# Shaping a minibinder against Enterocin A Immunity

A phenylalanine sat at one end of our site, on a helical face that mixed greasy patches with charged side chains. The target was Enterocin A Immunity, from Lactococcus, and the binder had three helices, with the first and third facing it.

The target sequence: MFKSKKNDEKKVEILNSIDKLLHQDVELTIDEKEILLKYKERIQNSKNIEFELIHLRNALLPFVISSKLSEPTLNFYKKIRCAVNTNCCR

The starting binder: NFEEEIIRIIRSILALINDLLDEIEDDDDDDDLRRYIEELEELRDRIQQLAEELAEEHGASPEIVEVFRLLEENVDDIIDLADDQDQ

Predicted structure:
């Protein structure tokens, strides 16, 4: 199995995805915005983004349960589940 | 009500997971790292047991049961990450 992405490429892709969510026409809830902004900053400043991705997954999970995530944010949540473990998407 | 109580349980489990994740992230000592992994394995077993109990209960929705499986997956990912650091 190959590593499909280096840490630097994964970091850039995730940050771009967060930026797209924050700047879309779809209104995010206040909670979604706060979580995304917090973890955008933490990921930008982190040497090991994998811990931050798990924190981000945990922060979003209560809103997945309550069905209070927008469709784009839910799709992002599903994507970051796989970013820590590349085999979970298969 | 039942769903509110389950959501409170899930939030409590997330708090425990986040505390352990913070400890592993801040850990300078490999001996402590093994202790944290053992705590995570114990938490995973308790999450798995609760998921099985909820799957058998009449009032538990499939969505709630799936969230417990997602919690279990999160714990497994943290254990794998911690094991990689132990090398």
């Amino acid at each position: 199995m190959f590593k499909s992405k280096k840490n630097d490429e994964k970091k850039v892709e995730i940050l771009n995805s967060i930026d797209k969510l924050l700047h879309q026409d779809v209104e995010l809830t206040i909670d979604e915005k706060e979580i995304l902004l917090k973890y955008k900053e933490r990921i930008q400043n982190s040497k090991n983004i994998e811990f931050e991705l798990i924190h981000l997954r945990n922060a979003l999970l209560p809103f997945v349960i309550s069905s209070k995530l927008s469709e784009p944010t839910l799709n992002f949540y599903k994507k970051i589940r796989c970013a820590v473990n590349t085999n979970c998407c298969r | 009500n039942f769903e509110e109580e389950i959501i409170r349980i899930i939030r409590s489990i997330l708090a425990l997971i986040n505390d352990l994740l913070d400890e592993i992230e801040d850990d300078d000592d490999d001996d402590d790292l093994r202790r944290y992994i053992e705590e995570l394995e114990e938490l995973r077993d308790r999450i798995q047991q609760l998921a099985e109990e909820l799957a058998e209960e009449h009032g538990a929705s499939p969505e709630i049961v799936e969230v417990f499986r997602l919690l279990e997956e999160n714990v497994d990912d943290i254990i794998d990450l911690a094991d990689d650091q132990d090398q």

Every structure here was computed, and every judgment about binding came from a prediction rather than a measurement. Swaps always refer to the binder.

## D27S, D76N and D84Q

We began with three aspartates, none in steady contact with the target. The predicted verdict was improved binding, and the swaps were carried forward. The replacements made no steady contacts either, though binder Asn18 gained a hydrogen bond to target His55. Trimming the binder's considerable negative charge may have helped.

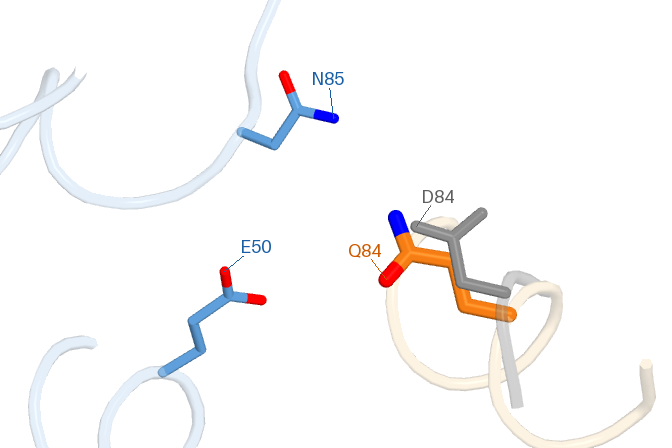
D84Q near target Glu50 and Asn85, with the old side chain gray, the new one orange and target residues blue. In every panel, a dashed line is a polar contact in that particular model; a bond that most other predictions lack is treated as absent in the text.

## V67A and D80M

On the third helix, Val67 rested against target Ile65, while Asp80 had no steady partner. This variant showed better predicted binding and became the best design so far. Ala67 kept the contact, Met80 reached target Val84, and binder Ile7 settled against target Ile65. The added hydrophobic contact was a plausible cause, though neither swap was tested alone.

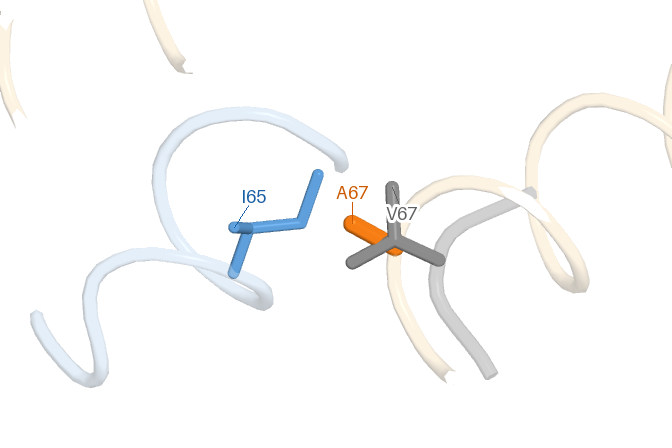
V67A beside target Ile65.

## R11G, E73L and Q84A

Arg11 lay against target Pro62, Glu73 formed salt bridges with target Arg57 and Arg81, and Gln84 grazed target Glu50. Predicted binding deteriorated sharply. Gly11 and Ala84 made no steady contacts, and Leu73 touched target Arg81 and Cys88 without pairing charges. Leucine may have suited this polar patch poorly, and glycine may have loosened the first helix.

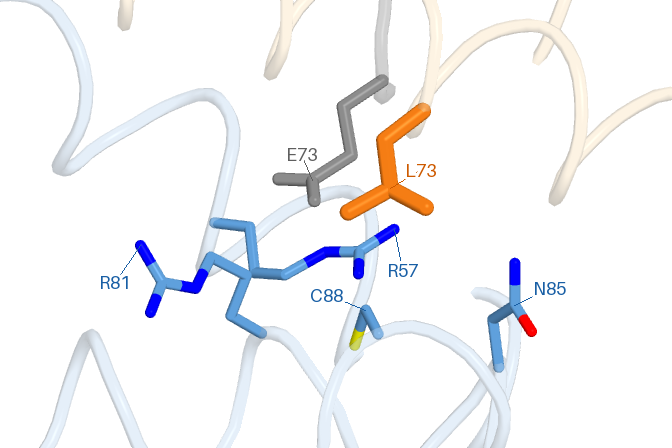
E73L among target Arg57, Arg81, Asn85 and Cys88.

## L50T and L70Q

Leu50, on the middle helix, had no steady target contact, whereas Leu70 leaned on target Leu61 and Arg81. So here was the prediction: the variant bound about the same, and it was set aside. Gln70 kept both contacts and hydrogen-bonded to target Tyr77, suggesting room for a polar tip there.

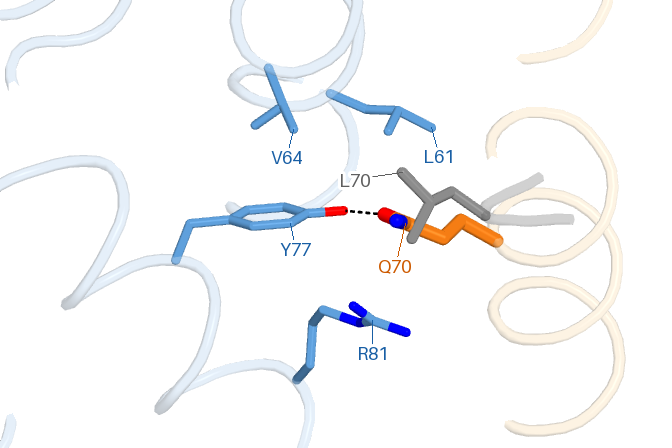
L70Q with target Leu61, Tyr77 and Arg81.

## E3P, L71R and Q84R

Glu3 brushed target Ser66, Leu71 touched target Leu61, and Gln84 skimmed target Glu50. The computed verdict was greatly reduced binding. Arg84 formed a salt bridge with that glutamate, but Pro3 and Arg71 had no steady partners, and binder Met80 and Leu81 each lost a hydrophobic contact. A charge beside target Leu61 may have disturbed the fit.

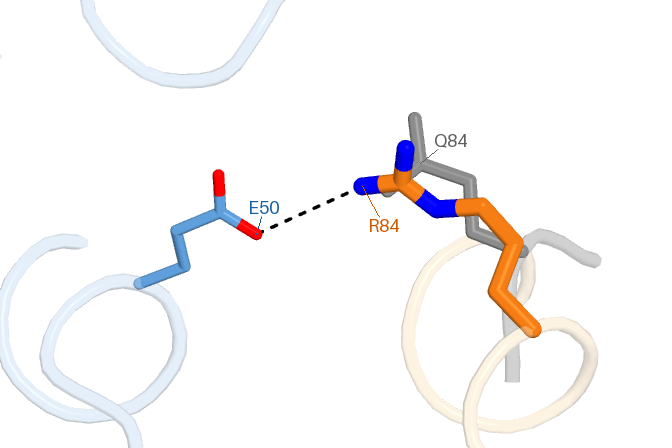
Q84R beside target Glu50.

## L21I, E73L and Q85A

Leu21 nestled among target Phe51, Ile54 and His55, Glu73 paired with the two target arginines, and Gln85 touched target Phe51. The variant showed far poorer predicted binding. Ile21 kept all three neighbors, while Leu73 gave up the salt bridges and Ala85 lost its contact. Leu73 had now appeared in two large setbacks, making it a suspect, though never in isolation.

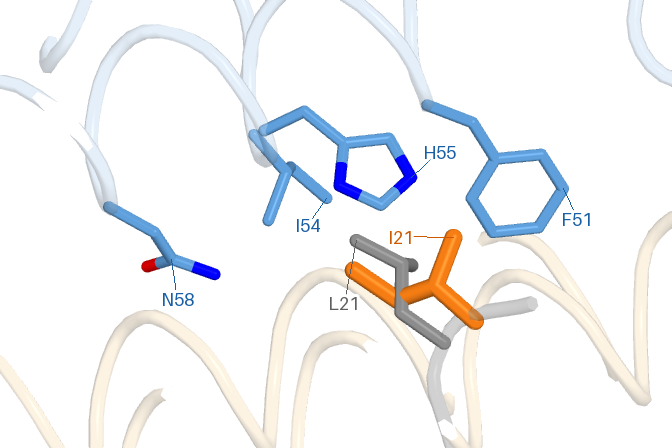
L21I with target Phe51, Ile54 and His55.

## N18L, L71I and M80H

Asn18 hydrogen-bonded to target His55 and Asn58, Leu71 met target Leu61, and Met80 covered target Val84. Modelled binding deteriorated. Ile71 held its contact, but His80 did not, and Leu18 lay against its polar neighbors with no way to hydrogen-bond. Either loss could have mattered.

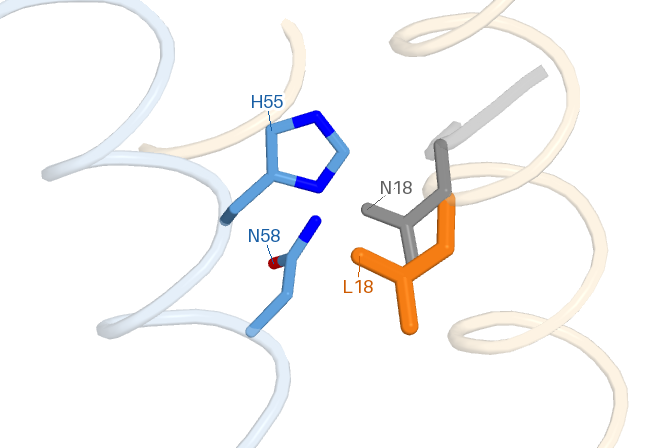
N18L facing target His55 and Asn58.

## I24F and L81R

Ile24 touched target Phe51, and binder Leu81 sat against target Glu50, Phe51 and Ile54. This variant was expected to bind much worse. Phe24 kept its contact, while the new arginine paired with target Glu50 but left Ile54. A salt bridge was probably a poor trade for hydrophobic packing, although the bulkier Phe24 may also have contributed.

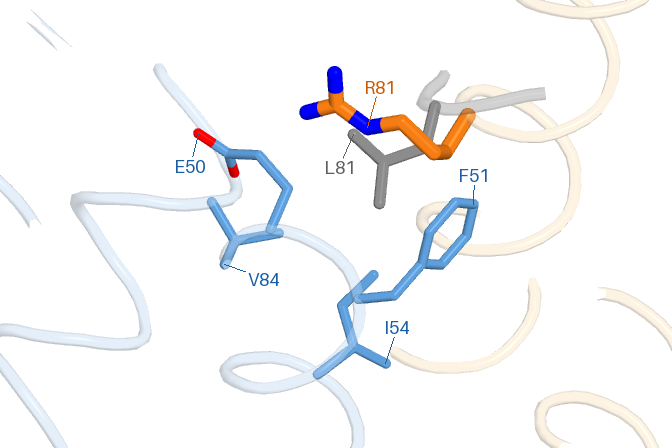
L81R among target Glu50, Phe51, Ile54 and Val84.

## E63I, E73D and D86A

Glu63 and Asp86 had no steady partners, while Glu73 bridged target Arg57 and Arg81. The predicted verdict was improved binding, giving a new best design so far. Asp73 kept only the bridge to Arg81, Ile63 grazed target Ile65, and Ala86 stayed free. Binder Ile7 and Glu66 gained contacts with target Pro62 and Ile65, respectively, so closer seating at that end may have helped.

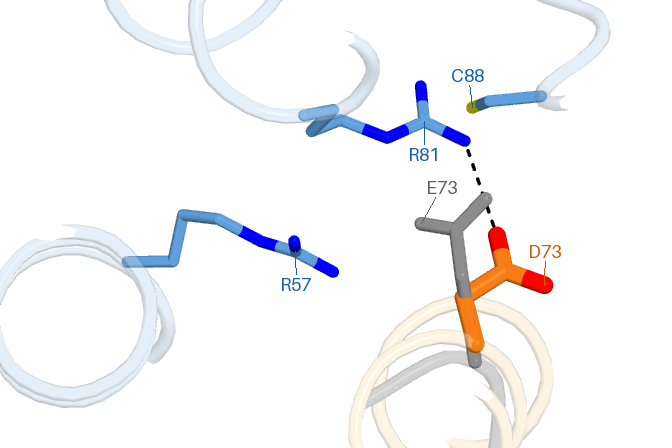
E73D near target Arg57 and Arg81.

## L14M, E25D and R69S

Leu14 rested on target Asn58 and Pro62. Glu25 touched target Phe51 near the like-charged Glu52, and Arg69 lay near target Arg81. The variant showed poorer computed binding. Met14 added target Leu61, Asp25 kept the same neighbors, and Ser69 removed a possible repulsion. Those changes did not explain the decline, though binder Ile7 and Glu66 lost their recent gains.

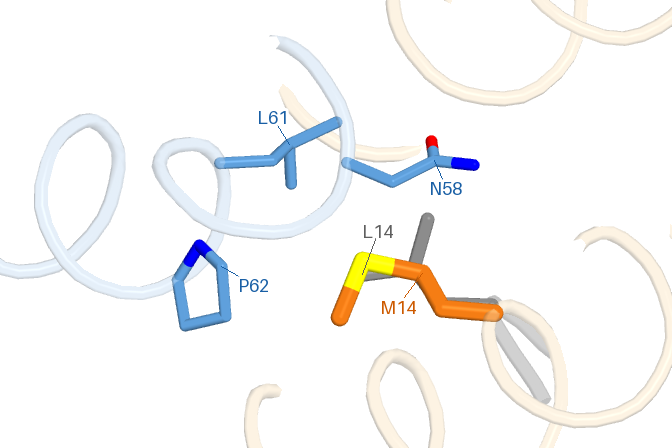
L14M with target Asn58, Leu61 and Pro62.

## I10M, R69Y and D77N

Ile10 touched target Ile65, Arg69 remained near target Arg81, and Asp77 formed a salt bridge with target Arg57 and a hydrogen bond with target Asn85. Predicted binding deteriorated steeply. Met10 added target Leu61, Tyr69 had no steady partner, and Asn77 touched only target Val84. Losing the acid's two polar links seemed the likeliest cause.

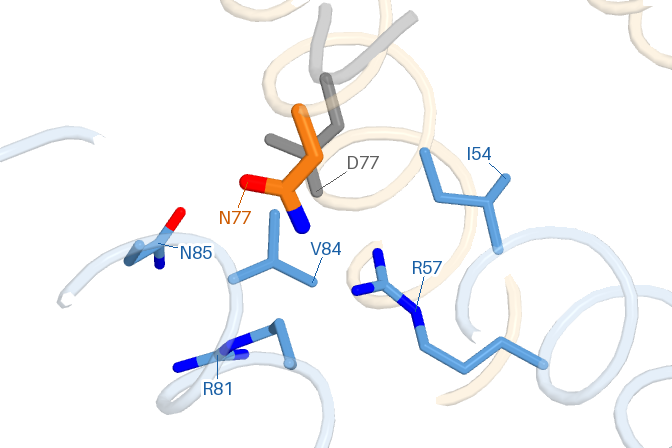
D77N near target Arg57, Val84 and Asn85.

## I17A and L21Y

Ile17 brushed target Asn58, and Leu21 occupied the patch of target Phe51, Ile54 and His55. The prediction was that this variant bound far worse. It could not be placed reliably on the target, so there were no new contacts to read. Tyrosine may have been too large, or alanine may have undercut the helix packing.

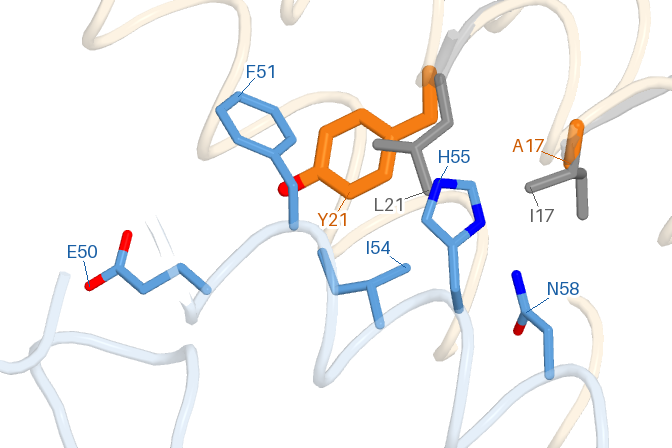
L21Y and I17A with target Phe51, Ile54, His55 and Asn58.

## L21I and L33I

Leu21, beside target Phe51, Ile54 and His55, was swapped along with Leu33, which had no steady target contact. The computed verdict was essentially unchanged binding, so neither was kept here. Ile21 preserved all three contacts and Ile33 made none. This suggested that L21I had not driven the earlier setback.

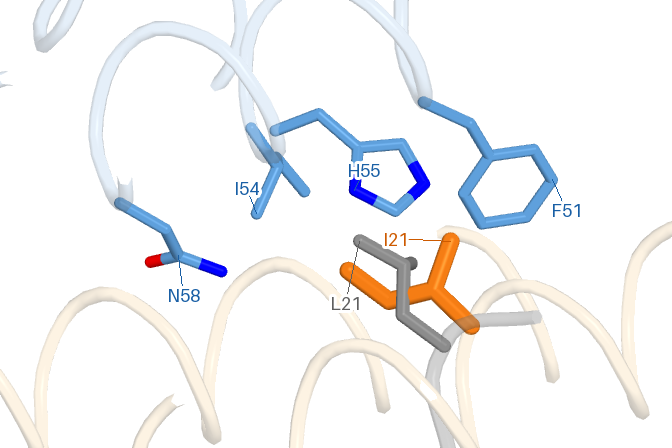
L21I against target Phe51, Ile54 and His55.

## R69H and D73R

Both residues neighbored target Arg81, Arg69 as a like charge and Asp73 as its salt-bridge partner. The variant showed comparable predicted binding and was set aside. His69 had no steady contact, while Arg73 lay against the target arginine despite their shared charge. The bridge was apparently dispensable here, perhaps offset by removing the charge at 69.

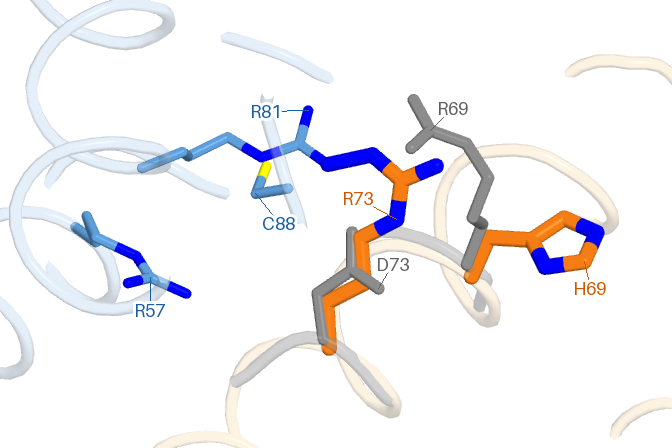
D73R and R69H near target Arg57 and Arg81.

## I10D and L71F

Ile10 leaned on target Ile65, and Leu71 by now only skimmed target Leu61. Modelled binding deteriorated severely. Phe71 made fuller contact, but Asp10 scarcely reached Ile65, and binder Ile7 and Arg11 lost their hold on this end of the site. An acid beside a hydrophobic patch was a likely cause, though the larger ring could also have interfered.

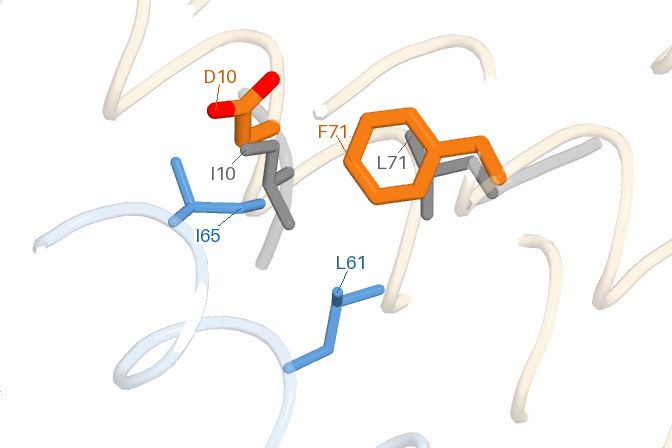
I10D and L71F with target Leu61 and Ile65.

## L21N, I24A and Q85R

All three residues bordered target Phe51, Gln85 only faintly, and Leu21 also met target Ile54 and His55. This variant was expected to bind about the same and was not kept. Asn21 left His55 but hydrogen-bonded to the backbone of Phe51, perhaps compensating. Ala24 still touched that phenylalanine, and Arg85 grazed it and target Asn48.

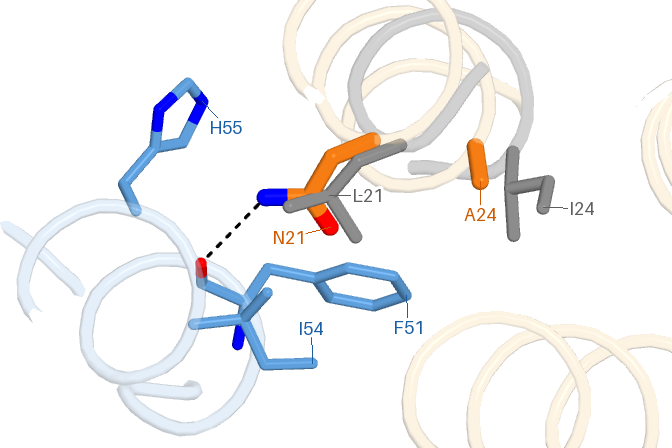
L21N and I24A with target Phe51, Ile54 and His55.

## I17M and L21I

Ile17 lightly touched target Asn58, while Leu21 held target Phe51, Ile54 and His55. The predicted verdict was improved binding, and both swaps were kept. Their contacts stayed the same, though binder Glu3 now rested on target Ser66. Since L21I had looked neutral alongside L33I, Met17 or the pairing may have adjusted the helix, but the contacts gave no clear explanation.

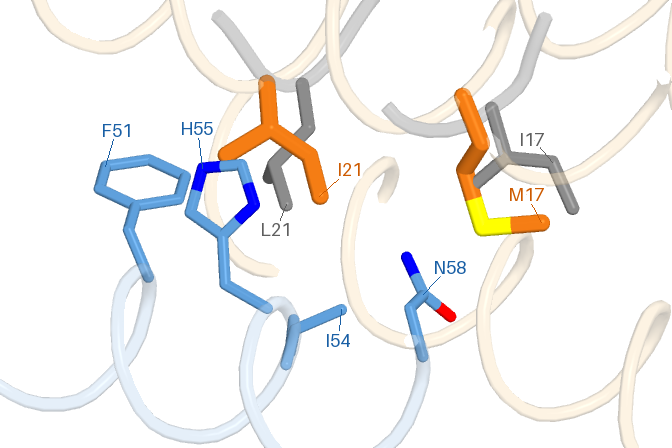
L21I and I17M with target Phe51, Ile54, His55 and Asn58.

## E25K and L70Q

Glu25 touched target Phe51 near Glu52, and Leu70 lay against target Leu61 and Arg81. The variant showed little change in predicted binding and was set aside. Lys25 paired with target Glu52 but approached the like-charged target Arg42. Gln70 again hydrogen-bonded to target Tyr77, this time leaving Leu61. Gains and losses seemed to cancel.

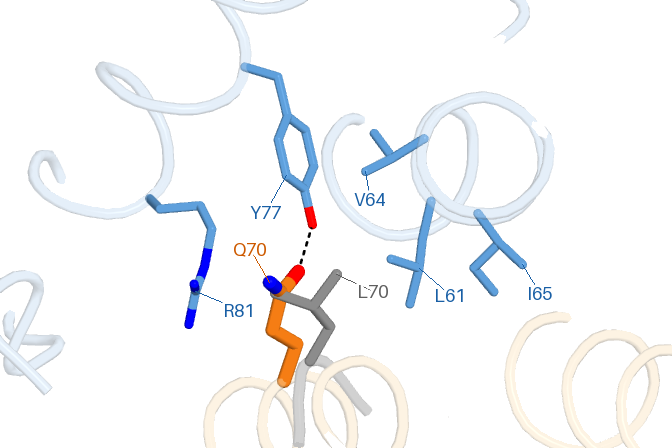
L70Q near target Leu61, Tyr77 and Arg81.

## What the target asked for

The best design overall came from the I17M and L21I variant, and also carried D27S, E63I, V67A, E73D, D76N, D80M, D84Q and D86A. Its modelled interface was confident, and it was predicted to bind far better than the start.

The final binder: NFEEEIIRIIRSILALMNDLIDEIEDSDDDDDLRRYIEELEELRDRIQQLAEELAEEHGASPIIVEAFRLLEDNVNDIIMLADQQAQ

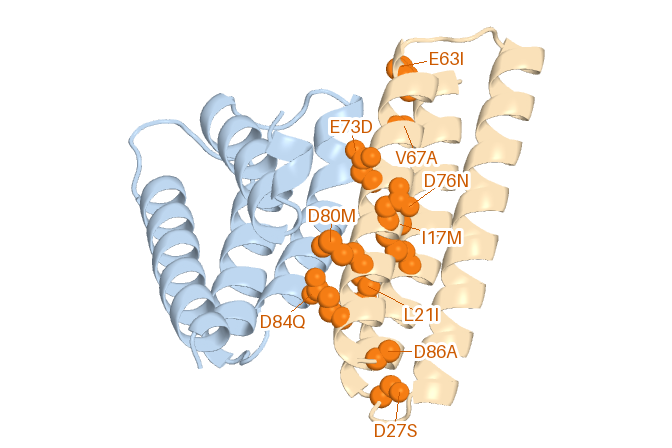
The whole final complex, with the target pale blue, the binder pale orange and side chains that differ from the start as orange spheres.

Because swaps came in groups, the lessons remained inferences. The predictions favored hydrophobic side chains at both ends of the site. Binder Ile7, Ile10, Leu14 and Ala67 covered the patch of target Leu61, Pro62 and Ile65. Binder Ile21, Ile24, Ile78 and Leu81 gathered around target Phe51 and Ile54, with Met80 on target Val84.

Between those patches, they favored polar partners: binder Asn18 for target His55 and Asn58, and an acid at binder position 77 for target Arg57. Binder Asn74 and Asp22 added hydrogen bonds but were never varied. Position 21 accepted leucine, isoleucine or asparagine, position 70 tolerated glutamine, and position 73 accommodated either charge in the combinations tried.

They disfavored variants with charges at binder positions 10, 71 or 81, tyrosine at 21, leucine at 18 or 73, or glycine at 11. Overall, the predictions favored shedding idle acids while preserving the hydrophobic patches and central polar links, and a new salt bridge was no substitute for either.